# Shaping a nanobody against zeta toxin

Zeta toxin is the toxic partner in a bacterial toxin–antitoxin system. The site considered here combines a largely hydrophobic beta-sheet surface with a neighboring helix and polar loops. The binder is a 117-residue nanobody. Every structure, gain and loss described here is a computational estimate, not a measurement.

Target sequence: MDGEFIRLEAKRYARSNRKNYVKKFILDESISENPIAIFMGGSPGAGKTETSKGFIDHSLRSGVVISRIDPDEIRNTLPGYTGDNSSLFQHASSLAASNLILHCIKHKNNFLFDSTLSNYESIRNDILKCIDNGFSLVIIYVHQDPIMSYKFTKERRELDRRHITKEVFINSLFKSLESVKKLHVEFNSNISFFVIHKDILKDSAKPYFGFDKIDRYIRIEYSKDELRKVLD

Starting nanobody: EVQLVESGGGLVQPGGSLRLSCVGSGRISGTYIMGWYRQAPGQEPEFLARIGFVALIDYADSVKGRFTISRDLAKSTVYLQMDYLKPEDTAVYYCNAYNQATGEEAWGQGTQVTVSS

This is the structural model for those sequences.
């Protein structure tokens, strides 16, 4: 009961504060005659946030401003969020992120959406709107060894104020990969696909262009049952 | 249609440096993969480097550590910085633009690089 009240109030706050979120997260300088939409993908803990911030910084030095939309940063602004109750705020943060994406599409802002791509239908609908509005489209999938990714989610738990269970991690990992493969099949003529293969042991991040030879690099080498056994 | 014009080639001594530029005469969005290739007489074309978006970079092993690709999206320009040049680097250098979504591909006319004492 208290959880349902908190969930509803978070959604109301997100709707009531649309203009404030635009002011907070959307840069007027990202408006472009040739707008670019970048959708990040990959499991929790794969390194998407660090990667996306690096791309935005590099893009700025190249003269292109990109607004970054991150549901986790939005969630941290929602009243009543403590970190331990993150599931109560997921719908509200998703709603606010969707409103920011729609704002960027309407006003032709360059934007990057920092997500796992685990919600195929929502992302597909956003992609269709981008196409209809003349956006150039990019998907960047960040691959990290799932065991290392899960360890990073656990190690960052206190700092990120987000708890992810083993089962939620495994489901998100597989749904993210399924979504990107489905989007590739459907939109290969409209979207540029990139894979960043991170190897923390080598301190490396190797890019792969397109999916022609990359399904072996983004294929999950473990079954769900194998992951349940090896993840702590 | 995208048209590409290379510049910056020339004669340089071994160990020297050159910076190649490739300017696109049209809209080169971040969805294009920009690249550099070279071809010496009687040889097959050789991939050197490519850049997707602004920071997705891939190098051939033969030039890694000596060559640096970069791009300026606002100027529709891609660069190849070449350091510690060797006589084996002597070739015609070509710029390439490839849109993997549409399959559109464009090549520049090439610029000669000659490394000789």
């Amino acid at each position: 009961m208290d959880g349902e009240f908190i969930r509803l109030e978070a959604k109301r706050y997100a709707r009531s504060n649309r203009k404030n979120y635009v002011k907070k997260f959307i840069l007027d300088e990202s408006i472009s005659e040739n707008p670019i939409a970048i959708f990040m993908g990959g499991s929790p803990g794969a390194g998407k946030t660090e990667t996306s911030k690096g791309f935005i910084d590099h893009s700025l030095r190249s003269g292109v401003v990109i607004s970054r939309i991150d549901p986790d940063e939005i969630r941290n602004t929602l009243p009543g969020y403590t970190g331990d109750n993150s599931s109560l705020f997921q719908h509200a943060s998703s709603l606010a992120a969707s409103n920011l994406i729609l704002h960027c599409i309407k006003h032709k802002n360059n934007f990057l959406f920092d997500s796992t791509l685990s919600n195929y239908e929502s992302i597909r609908n956003d992609i269709l709107k981008c196409i209809d509005n003349g956006f150039s489209l990019v998907i960047i999938y960040v691959h990290q060894d799932p065991i290392m990714s899960y360890k990073f989610t656990k190690e960052r738990r206190e700092l990120d104020r987000r708890h992810i269970t083993k089962e939620v991690f495994i489901n998100s990992l597989f749904k993210s990969l399924e979504s990107v493969k489905k989007l590739h099949v459907e939109f290969n003529s409209n979207i540029s696909f990139f894979v960043i293969h991170k190897d923390i042991l080598k301190d490396s991040a190797k890019p792969y262009f397109g999916f022609d030879k990359i399904d072996r690099y983004i294929r999950i080498e473990y079954s769900k049952d194998e992951l349940r056994k090896v993840l702590d | 249609e995208v048209q590409l014009v290379e510049s910056g080639g020339g004669l340089v001594q071994p160990g020297g440096s050159l910076r190649l530029s490739c300017v696109g005469s049209g809209r080169i969005s971040g969805t294009y993969i920009m690249g550099w290739y070279r071809q010496a007489p009687g040889q097959e074309p050789e991939f050197l480097a490519r850049i997707g978006f602004v920071a997705l970079i891939d190098y051939a092993d033969s030039v890694k550590g000596r060559f640096t690709i970069s791009r300026d999206l606002a100027k529709s320009t891609v660069y190849l910085q070449m350091d510690y040049l060797k006589p084996e680097d002597t070739a015609v250098y070509y710029c390439n633009a490839y849109n993997q979504a549409t399959g559109e591909e464009a090549w520049g006319q090439g610029t000669q690089v000659t490394v000789s004492s």

Numbering runs sequentially along each chain, not by an antibody scheme. Each variant is built on, and compared with, the current lead, initially the starting nanobody.

## 1. R50L+Q100Y+A101S

In the binder's CDR2, Arg50 rests against target Phe209. In CDR3, Gln100 touches target Ser192 and hydrogen-bonds to the Phe193 backbone, while Ala101 meets Ser189 and Asn190.

The predicted effect is unfavorable for binding, and the lead stands. No reliable binding mode emerges. Losing the glutamine's hydrogen bond may contribute, but the changes cannot be separated.

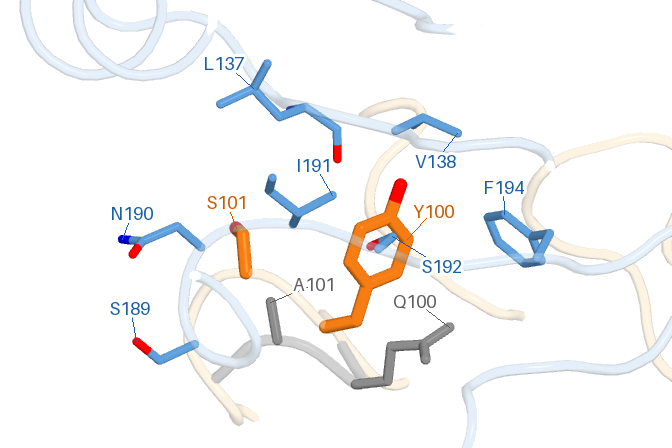
Q100Y and A101S overlaid on the earlier pose near target Ser189, Asn190 and Ser192, with old side chains gray, new ones orange and target residues blue. Only one of the repeated predictions is pictured each time, with dashes for its possible hydrogen bonds; the discussion ignores those that don't recur across predictions.

## 2. G30M+Q100N

Gly30 in CDR1 only grazes target Ile36, while Gln100 bonds to the target's Phe193 backbone.

This variant is a keeper, predicted to bind far better, and becomes the lead. Met30 packs against target Ile36 and Val64. Asn100 keeps the backbone bond and adds one to Ser192, while framework Ala74 gains a backbone bond with target Ser62. Added hydrophobic cover and a better-fitting amide could both help.

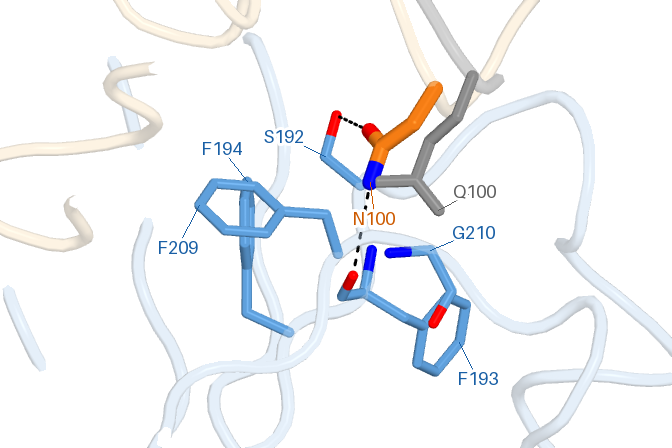
Q100N beside target Ser192, Phe193 and Phe194.

## 3. L56Q+N99I

Leu56 in CDR2 nestles among target Phe55, Phe194, Ile196, Pro207 and Phe209. Asn99 in CDR3 brushes target Ser192.

With these changes, predicted affinity falls sharply, so neither is kept. The binder's placement becomes uncertain. Burying a polar amide among those nonpolar side chains is a plausible cost, though N99I may share the blame.

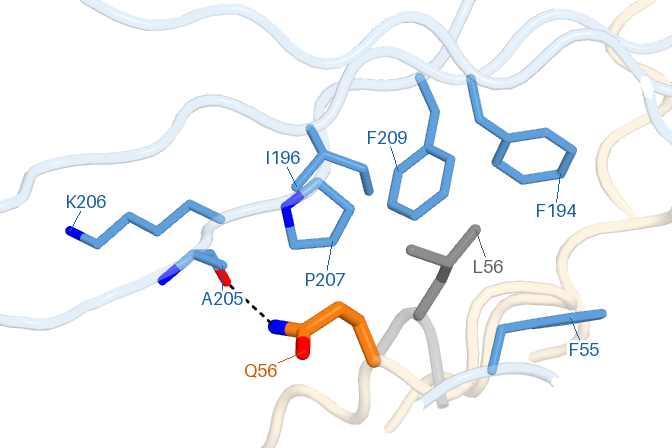
L56Q among target Phe55, Phe194, Ile196, Pro207 and Phe209.

## 4. T31D+R50G+V54A

Thr31 in CDR1 contacts target Ile36 and Val138. In CDR2, Arg50 meets target Phe209, and Val54 lies against the helix at Phe55 and His58.

The computed effect is strongly unfavorable, leaving the lead unchanged. No dependable complex is modelled. The variant puts a charge beside hydrophobic residues and trims away packing, and either could hurt.

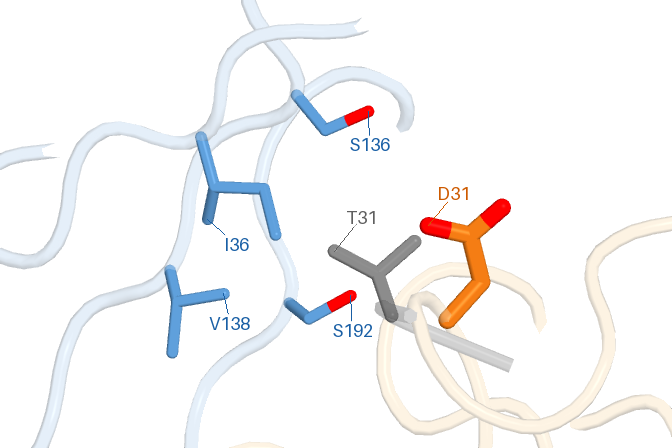
T31D near target Ile36, Ser136, Val138 and Ser192.

## 5. D58W+T102V

Both binder residues are peripheral: Asp58 in CDR2 skims target Phe209, and Thr102 in CDR3 skims target Ser189.

This variant is dropped, with much weaker predicted binding. It has no trustworthy pose, and the faint original contacts do not explain the loss.

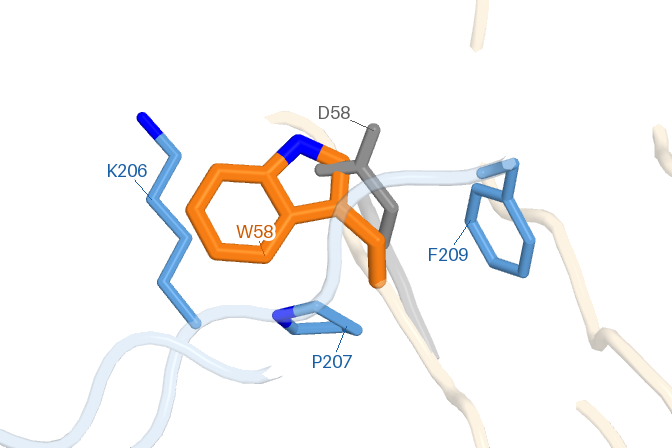
D58W near target Lys206, Pro207 and Phe209.

## 6. M30G+T31I+F53L

Met30 covers target Ile36 and Val64, and Thr31 touches Ile36 and Val138. Phe53 in CDR2 spans target Ile36, Ile38, Ile66 and Phe194.

Predicted affinity falls, and the lead is retained. Gly30 scarcely reaches target Ile36, Ile31 turns to Ser136 and Ser192, and Leu53 settles against Phe55, Val138 and Phe194. Binder Ala74 loses its bond with target Ser62. Uncovering the Ile36–Val64 patch is one likely cost.

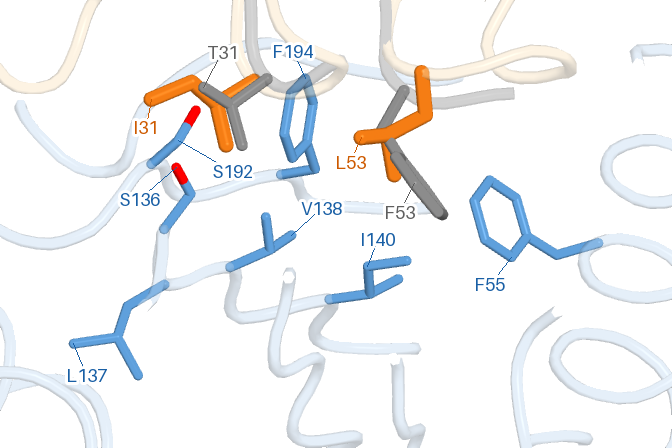
F53L and T31I near target Phe55, Ser136, Val138, Ser192 and Phe194.

## 7. S29T

Ser29 in CDR1 makes only glancing contact with target Ser136.

The predicted effect is favorable, making this the current lead. Thr29 is just as marginal, so its own contacts do not account for the gain. Elsewhere, binder Arg27 reaches target Asn34, Met30 reaches Ile66, and Phe53 replaces Thr31 against Val138. The branched side chain may subtly reposition the loop.

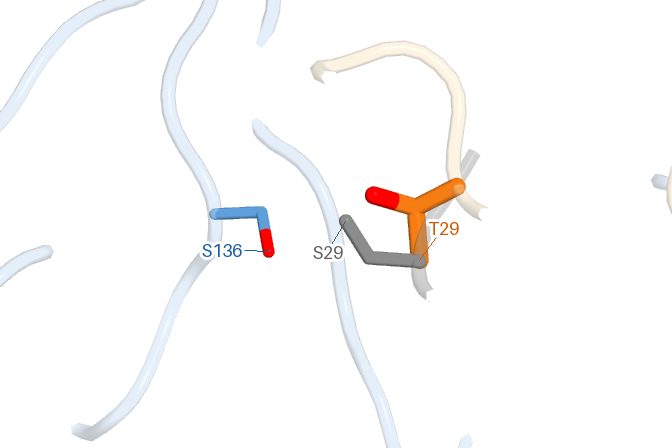
S29T beside target Ser136.

## 8. V54Y+A101L

Val54 lies against target His58 and Ser59. Ala101 fits against target Asn190, Ile191 and Ser192.

The variant is predicted to bind far worse and is set aside. Its orientation on the target is unresolved. Both changes enlarge small side chains already touching the target, so crowding at either position is plausible.

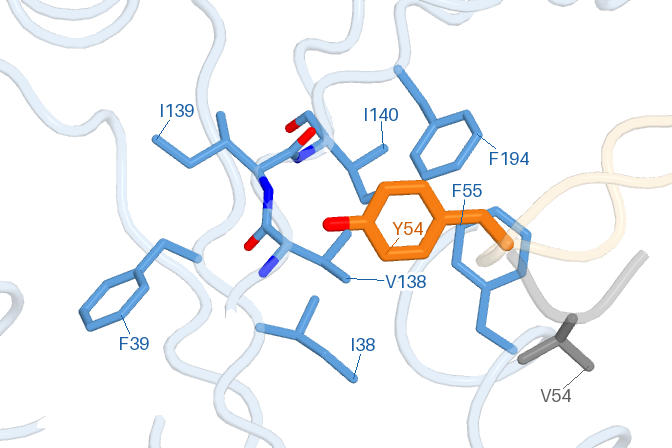
V54Y overlaid on the earlier pose near target Ile38, Phe55, Val138, Ile140 and Phe194.

## 9. T31I

In the current lead, Thr31 touches target Ser192 and hydrogen-bonds to it through the binder's backbone.

With this change alone, predicted affinity drops steeply, and the lead stays. Ile31 contacts target Ile36 and Ser136 instead. Because the lost bond involves the backbone, a loop shift may be responsible, with the new packing insufficient to compensate in this setting.

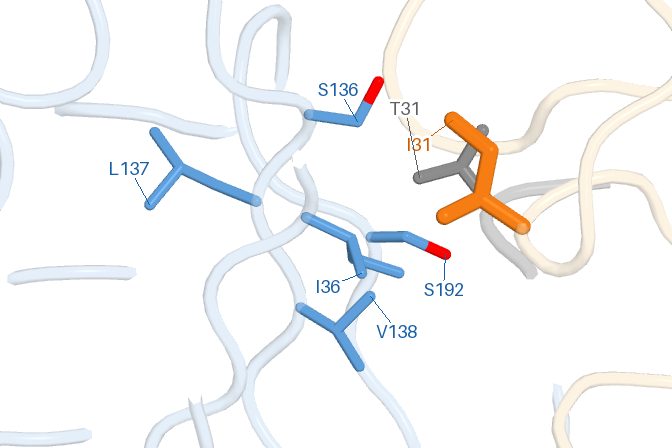
T31I near target Ile36, Ser136 and Ser192.

## 10. I33M+I57Y

Ile33 in CDR1 packs against target Phe194 and Phe209. Ile57 in CDR2 lightly touches target Pro207 and Phe209.

The computed effect is very unfavorable, and both changes are discarded. No convincing arrangement is found. Flexible methionine may fit the aromatic pair less well, or tyrosine may disturb CDR2.

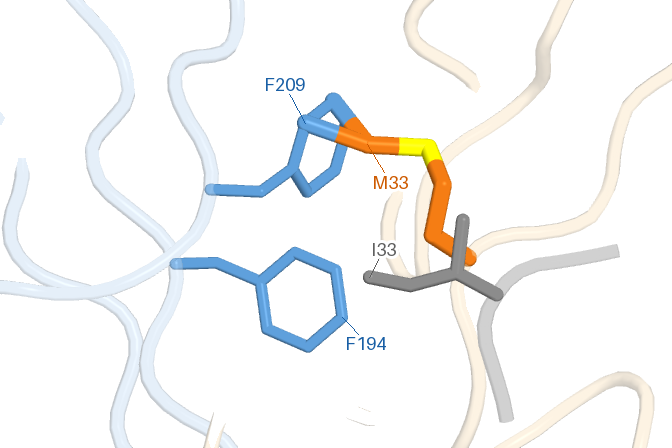
I33M beside target Phe194 and Phe209.

## 11. T31I+G52F+A55W

Thr31 has its backbone bond to target Ser192. In CDR2, Gly52 hardly reaches target Phe194 and Phe209, and Ala55 touches target His58.

This variant is predicted to bind better and takes the lead. Phe52 packs against target Phe55, Val138, Phe194 and Phe209, while Trp55 meets target Thr51, Phe55, His58 and Ile196. Ile31 again contacts Ile36 and Ser136. Since T31I alone is harmful on the same lead, the benefit probably involves one or both aromatics filling hydrophobic space.

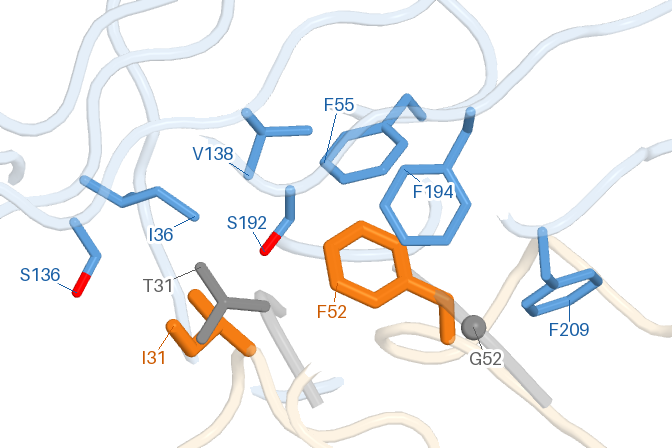
T31I and G52F near target Ile36, Phe55, Ser136, Val138, Phe194 and Phe209.

## 12. F53V+V54P

Phe53 now touches target Ile36, Phe55, Ser59 and Ile66, while Val54 rests on target His58.

Predicted affinity falls substantially, so the lead holds. Val53 retains only target Phe55, and Pro54 stays on His58. Binder Asn100 loses its hydrogen bond to target Ser192. Reduced packing or proline's backbone constraint may shift the binder, but neither change is isolated.

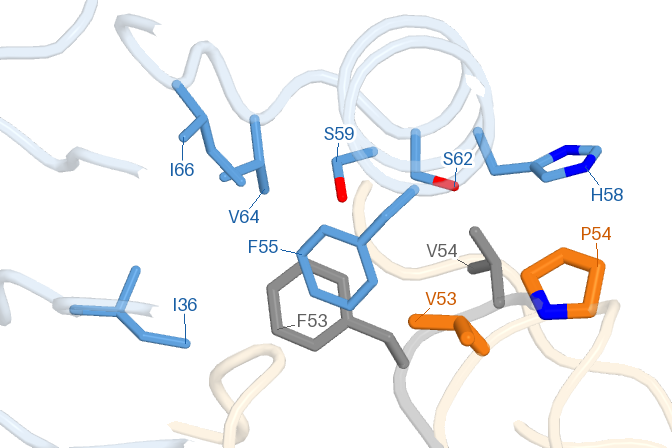
F53V and V54P near target Ile36, Phe55, His58, Ser59 and Ile66.

## 13. N100L

Asn100 hydrogen-bonds to target Ser192 and the Phe193 backbone.

The predicted effect is strongly unfavorable, and asparagine stays. The complex can no longer be modelled with confidence. Leucine is similar in size, but its side chain cannot hydrogen-bond, suggesting that this position needs polar partners for the target strand.

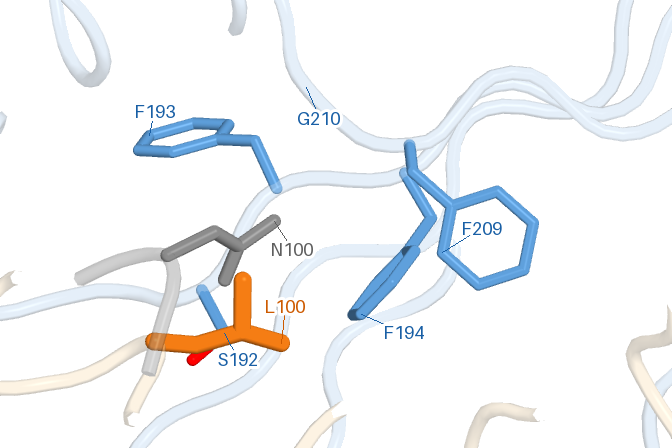
N100L overlaid on the earlier pose beside target Ser192, Phe193 and Phe194.

## 14. M30L+F53L

Met30 covers target Ile36 and Val64. Phe53 contacts target Ile36, Phe55, Ser59 and Ile66.

This variant is kept, with better predicted binding. Leu30 preserves methionine's contacts, while Leu53 has no persistent target partner. Binder Trp55 now reaches target Ile38 and hydrogen-bonds to Ser59 and the target's Phe55 backbone, although Phe52 loses some packing. The smaller residue at 53 may let the tryptophan settle differently, an option absent in variant 6. M30L could also contribute.

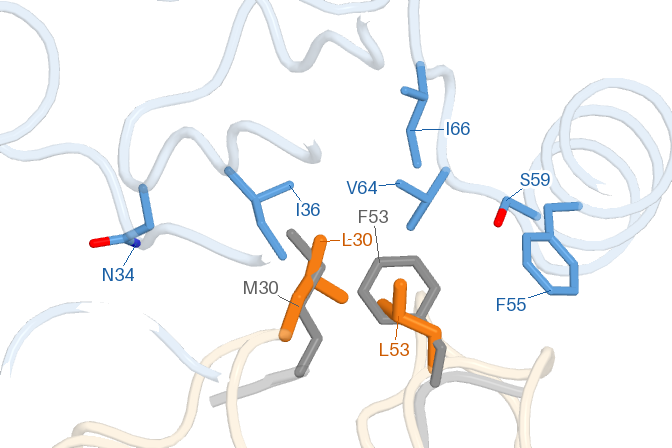
F53L and M30L near target Ile36, Phe55, Ser59, Val64 and Ile66.

## What the target wants

Variant 14 is the best design overall, with a confidently modelled interface and far better predicted binding than the start. It carries S29T+G30L+T31I+G52F+F53L+A55W+Q100N.

Final nanobody: EVQLVESGGGLVQPGGSLRLSCVGSGRITLIYIMGWYRQAPGQEPEFLARIFLVWLIDYADSVKGRFTISRDLAKSTVYLQMDYLKPEDTAVYYCNAYNNATGEEAWGQGTQVTVSS

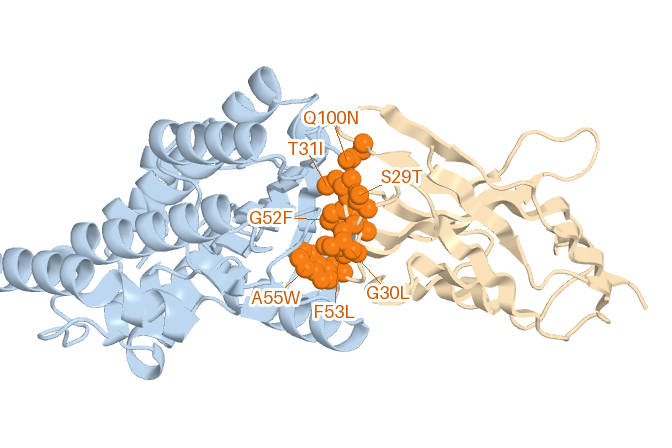
The final complex, with the target pale blue, the binder pale orange and side chains that differ from the start as orange spheres.

The predictions favor a hydrophobic center built largely from CDR2. Binder Phe52 covers target Val138 and Phe194, and Trp55 lies among target Ile38, Phe55, Ile66, Leu112 and Ile140. Binder Leu56 and Ile33 pack against target Phe194 and Phe209. Position 30 appears to suit leucine or methionine over target Ile36 and Val64.

Around that center, they favor hydrogen bonds: an amide at binder position 100, preferably asparagine, facing target Ser192 and Phe193, and framework backbone contacts with target Ser62. Threonine is preferred to serine at 29.

The clearest things to avoid are leucine at 100 and T31I without accompanying changes. Evidence from combined changes also cautions against polarity at 56, charge at 31, and replacing Arg50, Val54 or Ala101. Leucine at 53 appears in both a predicted loss and a predicted gain, so it should be judged together with its neighbors.